# A three-helix minibinder against a Mor transcription activator domain

The starting design was a 90-residue minibinder that laid three helices against its target, a Mor transcription activator domain-containing protein from Eubacteriales. All structures and binding effects described here are model predictions, and experiments might show otherwise.

Target sequence: MRYVRAQEILPAELLRELQQYVDGAYLYIPRKAENRLAWGQRTNSKAEIVHRNREIFQRAQGGESAAQLAEAYYLTEKTIRRILLEERRRGSGQ

Starting design: MTKKELIEILIRALNYLIEALNVPLEDPEEEEEVLGYASGAAARIAFVKRERRGLEDTSLIDRAIEPLEASQARIRERLREFRERRRRSQ

In silico complex, binder last:
Amino acid sequence: MRYVRAQEILPAELLRELQQYVDGAYLYIPRKAENRLAWGQRTNSKAEIVHRNREIFQRAQGGESAAQLAEAYYLTEKTIRRILLEERRRGSGQ
Amino acid sequence: MTKKELIEILIRALNYLIEALNVPLEDPEEEEEVLGYASGAAARIAFVKRERRGLEDTSLIDRAIEPLEASQARIRERLREFRERRRRSQ
């Protein structure tokens, strides 16, 4: 498999414009252990997770299936069902 | 939030998408890896889409979001194809 680089996702001109707004510590790095730790088990913000899970719950109440939500949020159906149970429990306890 | 802070978050999302696209996705453990990276990117893009409403000029952010969302779609297709292959091999 050919290695995918940032330029294959964003046009080079756009990358340069974005880089003008950040110091070197946040420039894209093709591979880092830090990036691998972001999947599933180590989220970077509690607020991001809370907002995501509230949105998932609201969309489920609006009729979207666990399968549709899993696809939209890049989670397994098992994880979606866990989130929905946890959100329902939070609502009933308050 | 400032434009700079939101752009920093978008660059983190970009890095997650790069990692997700570079997973070979040939076995179930790799599927979990892709899902983790893709979830991290999706959360950050969604956050930026919400928070950019506080900015006077969102044009650069808007232009960056479009190709990032296209990469999300590519990852979703890769995951769908992998899952289909697994079902057929059972």

Binder helices 1 and 3 covered a largely hydrophobic patch formed by target I9, L10, L14, L18 and Y21, with binder N22 hydrogen-bonded to the backbone of target V4. Helix 2 reached target E48, H51 and R52, while helices 2 and 3 met around target Y74. Each variant carried mutations in the binder and was compared with the incumbent, the best design up to that point.

## Side chains along the three helices

G40→R was predicted to diminish binding sharply. Binder G40, in helix 2, had made no steady target contact, and the variant could not be placed with confidence. A long, charged side chain may have been hard to accommodate in this design, but no contacts were available to show it.

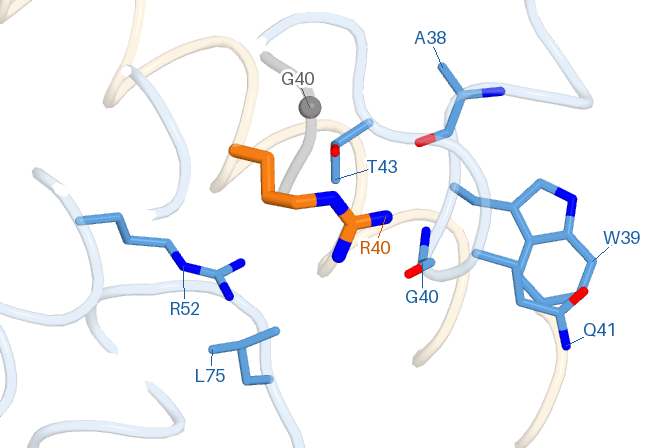
G40→R laid onto the earlier pose near target W39, G40 and T43, with the old side chain gray, the new one orange and target residues blue. Each close-up shows one of several predicted models, with close polar atoms joined by dashes; the text counts only contacts that most of the models share.

With N22→F + I75→H, the predicted effect was negative, and the pose was again uncertain. Binder N22 had rested on target Y3 and V4, and binder I75 on target Y74. Phenylalanine cannot supply the side-chain hydrogen bond to the V4 backbone, and histidine is more polar than isoleucine, so either mutation could have been responsible.

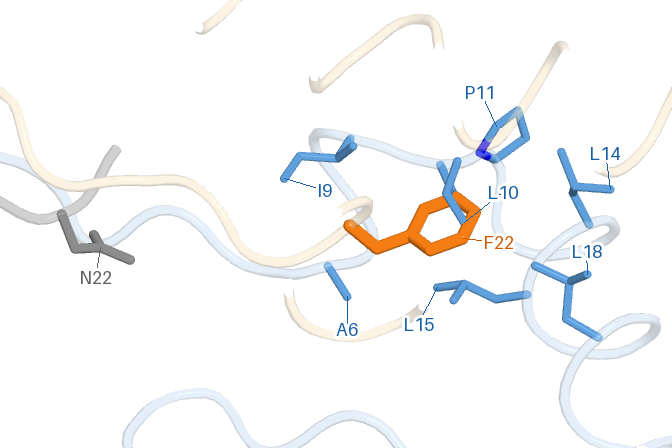
N22→F laid onto the earlier pose, with target A6, I9 and L10 among the residues drawn.

F47→Y made the design less likely to bind, by the model. Binder F47 in helix 2 had packed against target E48, whereas the variant had no reliable pose. The added hydroxyl may have lacked room or a partner.

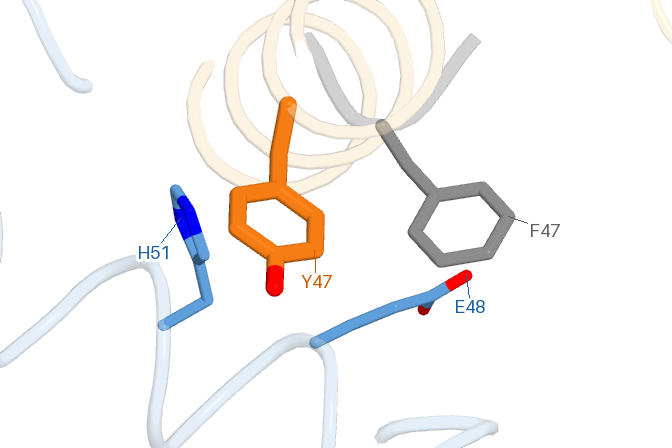
F47→Y laid onto the earlier pose beside target E48 and H51.

L35→M left predicted binding about the same. In helix 2, leucine had touched target Y74 and L75; methionine kept only Y74, while binder I11 gained target L27. Either hydrophobic side chain seemed adequate, and the incumbent stayed.

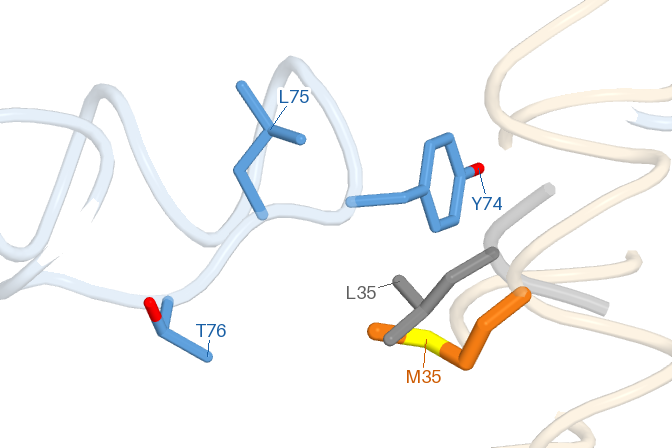
L35→M beside target Y74, L75 and T76.

For I11→V + Y16→F, both in helix 1, the predicted effect was strongly negative. Binder I11 had leaned on target Y26, and binder Y16 had no steady partner. The pair removed a methyl group and a hydroxyl, but without a trustworthy pose neither loss could be blamed.

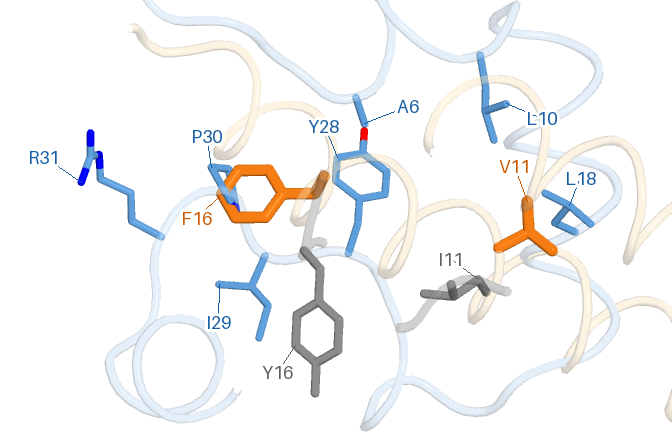
Y16→F + I11→V laid onto the earlier pose, with target L18, Y28 and I29 among the residues drawn.

## Helix 2 and the adjoining end of helix 1

E19→L + A38→G was predicted to boost binding and became the incumbent. In helix 1, glutamate had lain against target R31, and leucine met target N35 instead. In helix 2, alanine had packed on target Y74, which glycine only grazed. A more hydrophobic residue 19 or extra room beside the ring could have helped; the two were not separated.

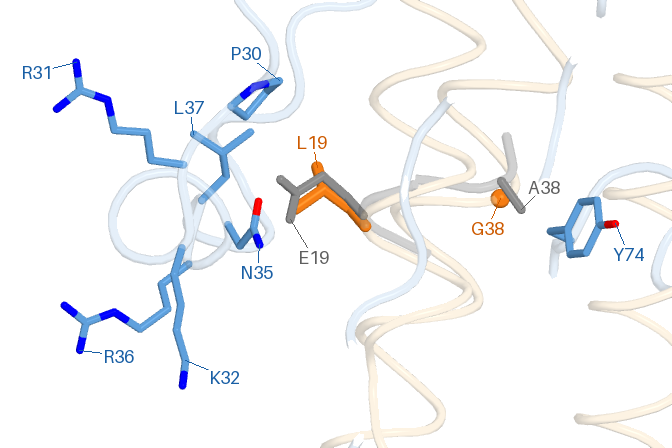
E19→L + A38→G, with target R31, N35 and Y74 among the residues drawn.

The predicted effect of R44→S was positive, and it was carried forward. Arginine had hydrogen-bonded to target N44; serine bonded to both N44 and E48. Binder R12 also gained a salt bridge to target E48, binder N15 reached target W39, and binder Y16 bonded to the backbone of target R42. The shorter side chain plausibly let this whole face settle closer.

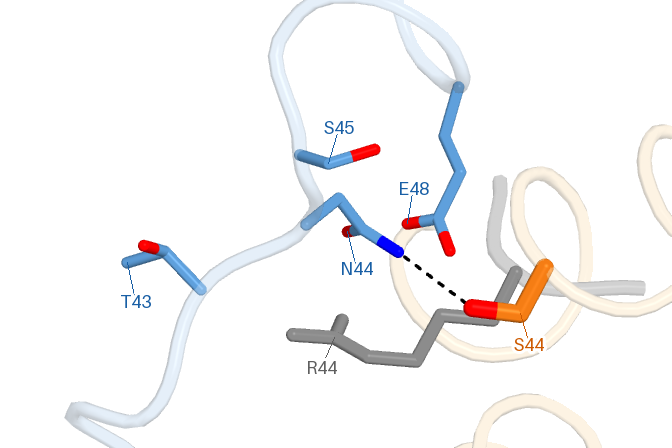
R44→S among target T43, N44, S45 and E48.

S39→N yielded a new incumbent, more likely to bind by the model. Serine had by then simply rested against target Y74, whereas asparagine hydrogen-bonded to target R52 and the backbone of Y73. An amide both donates and accepts hydrogen bonds, which probably suited it to bridging these partners. Binder N15 also gained target I29, and binder A42 gained target Y73.

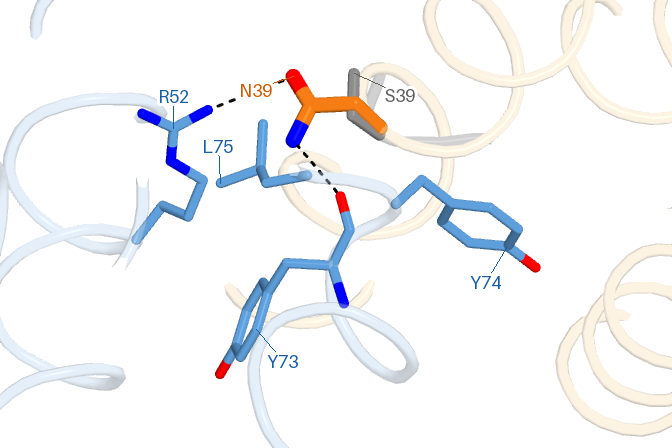
S39→N near target R52, Y73, Y74 and L75.

G40→Q was predicted to diminish binding. Binder G40 now made a backbone hydrogen bond to target N44, which glutamine kept while adding packing there. Binder N39 picked up target Y74, but binder A42 lost target Y73, hinting at a shift of helix 2 that the new contacts did not repay.

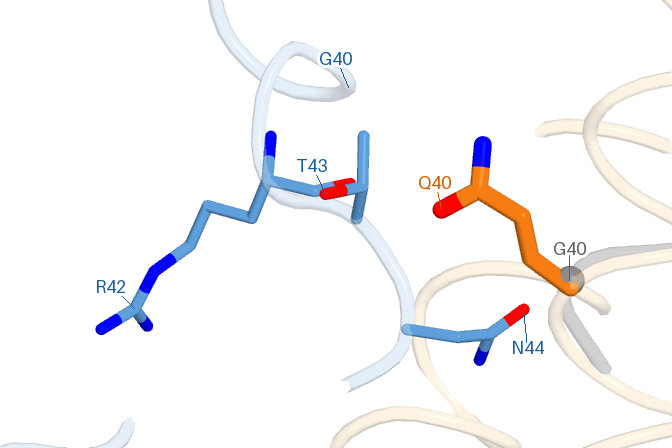
G40→Q beside target G40, R42, T43 and N44.

## Around target Y74, H51 and L18

Q72→N had a negative predicted effect. This helix 3 position kept its backbone hydrogen bond to target Y74 and gained a further bond and packing there. However, binder R76 lost its bonds to the backbone of target E71 and A72, along with its packing on A72. The local gain apparently came at the cost of a more useful anchor.

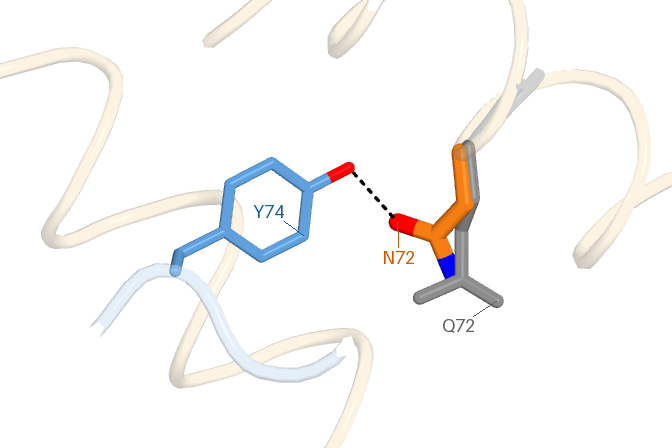
Q72→N beside target Y74.

L19→V + R50→N made no appreciable difference to predicted binding and was not kept. Binder L19 now lay on target I29, R36 and W39, and valine retained the last two. Binder N15 also lost I29, while binder Y37 gained W39. Asparagine at 50 packed on target H51 as arginine had, suggesting that this contact did not need a charge.

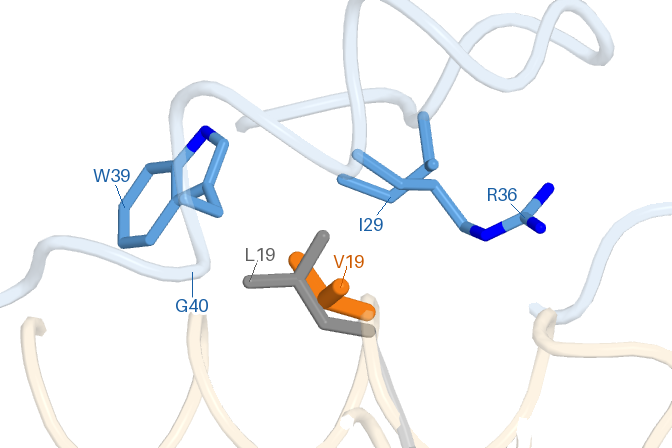
L19→V near target I29, R36, W39 and G40.

R76→Y left the design far less likely to bind, by the model. The helix 3 arginine had bonded to the backbone of target E71 and A72 and packed on both, as well as on Y74. Tyrosine scarcely reached Y74, and binder A42 lost target Y73. A rigid ring presumably could not replace a flexible, charged donor to backbone carbonyls.

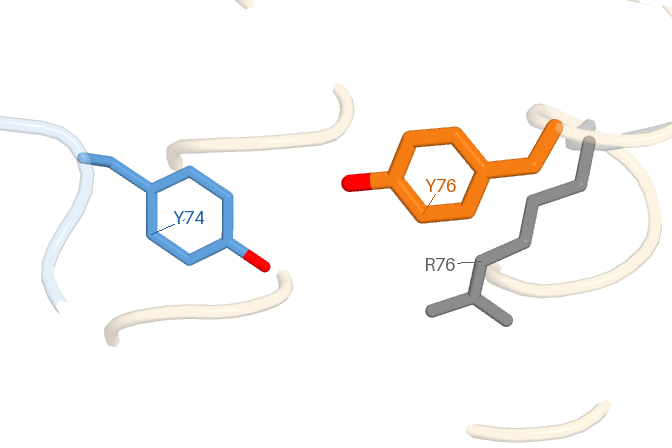
R76→Y beside target Y74, with the old binder laid onto the new pose.

A large negative effect was predicted for F47→L + L60→F. Leucine at 47 kept the phenylalanine's partners, target A47, E48 and H51. At 60, in helix 3, the new ring retained target E17 and L18 but exchanged Y21 for L14. Binder P67 gained target P11, while binder I7 lost target L18 and binder R76 lost its packing on target A72. Crowding at 60 was plausible, though the smaller residue 47 may also have contributed.

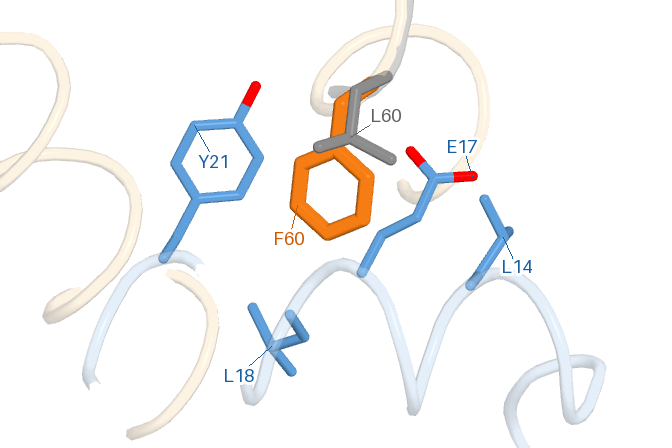
L60→F among target L14, E17, L18 and Y21.

I75→L was neutral for predicted binding, so isoleucine stayed. Both isomers packed on target Y74, suggesting that the exact branching mattered little at this helix 3 position.

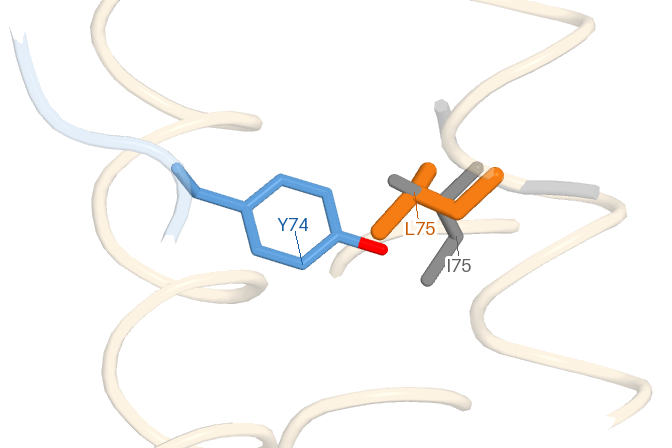
I75→L beside target Y74.

G38→S was predicted to diminish binding greatly. Serine pressed on target Y74, which glycine had hardly touched. Binder R76 gained a hydrogen bond to Y74 but lost its bond and packing with target A72. As with Q72→N, closer contact with the ring coincided with a disturbed arginine, so the space left by glycine seemed useful.

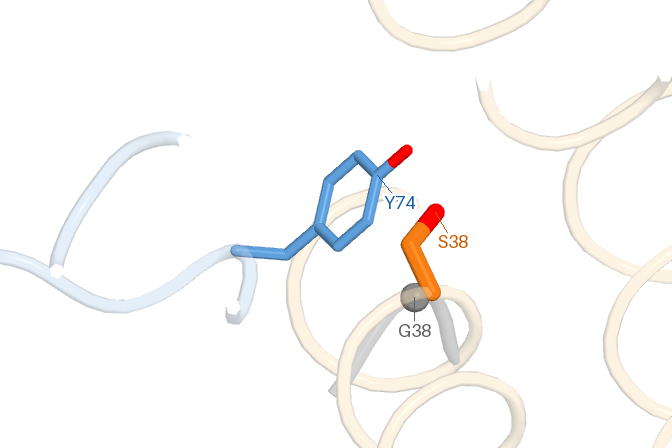
G38→S beside target Y74.

## Helix 2 against target N44 to E55

By the model, A43→T + R50→Y was more likely to bind, and it replaced the incumbent. Alanine had touched only target R52, whereas threonine packed on N44, E48 and R52. Tyrosine took over the contact with target H51, where an aromatic ring can pack well against the imidazole. Better filling at 43 was the visible change, but neither mutation was tested alone.

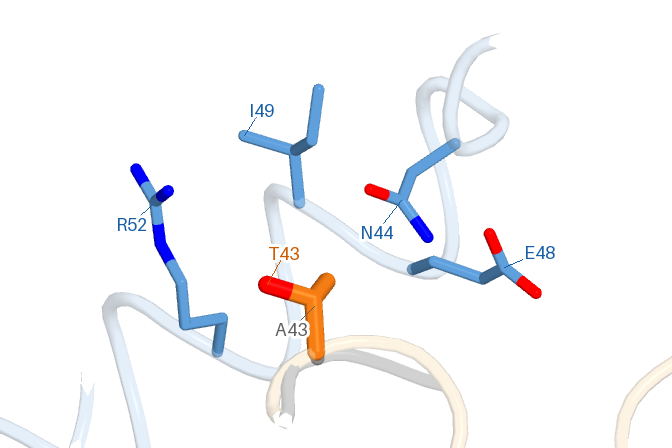
A43→T among target N44, E48, I49 and R52.

G40→R + A46→S left predicted binding essentially unchanged and was not adopted. Arginine kept the backbone bond to target N44, packed against it and bonded to the backbone of target G40. Serine kept its backbone bond to target H51 and added bonds to H51 and E55, while binder N39 gained target L75. Arginine at 40 was therefore tolerated here, unlike in the starting design, perhaps because of the intervening mutations or compensation by serine.

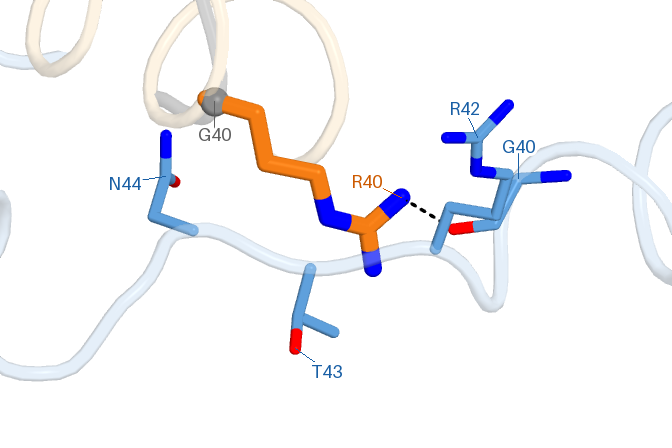
G40→R beside target G40, R42, T43 and N44.

## The final interface

The best design carried E19→L + A38→G + S39→N + A43→T + R44→S + R50→Y. It had a confidently modelled interface and was predicted to be far more likely to bind than the starting design.

Final design: MTKKELIEILIRALNYLILALNVPLEDPEEEEEVLGYGNGAATSIAFVKYERRGLEDTSLIDRAIEPLEASQARIRERLREFRERRRRSQ

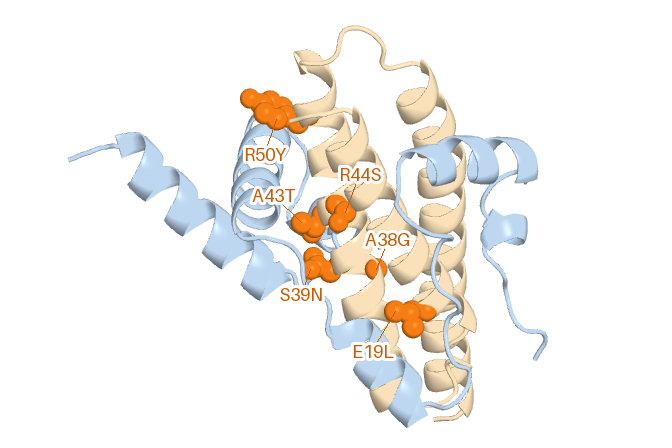
The final complex, with the target pale blue, the binder pale orange and the side chains that differ from the start as orange spheres.

The predictions favored a binder that covered the target's hydrophobic patch with aliphatic residues such as I7, I11, L14 and L60, kept N22 at the backbone of target V4, and placed a hydrophobic residue 19 against target W39. Along helix 2, they favored an amide at 39 between target R52 and Y73, a small polar residue at 44, and phenylalanine at 47. Threonine at 43 and tyrosine at 50 were favored as a pair. Around target Y74, they favored hydrophobic side chains at binder 35 and 75, glycine at 38, glutamine at 72, and above all arginine at 76, reaching the backbone of target E71 and A72.

The changes to avoid, on these predictions, were tyrosine at 47 or 76, the pairing of leucine at 47 with phenylalanine at 60, and added contact with target Y74 that displaced binder R76. A long side chain at binder 40 was at best tolerated, so glycine remained the safer choice there.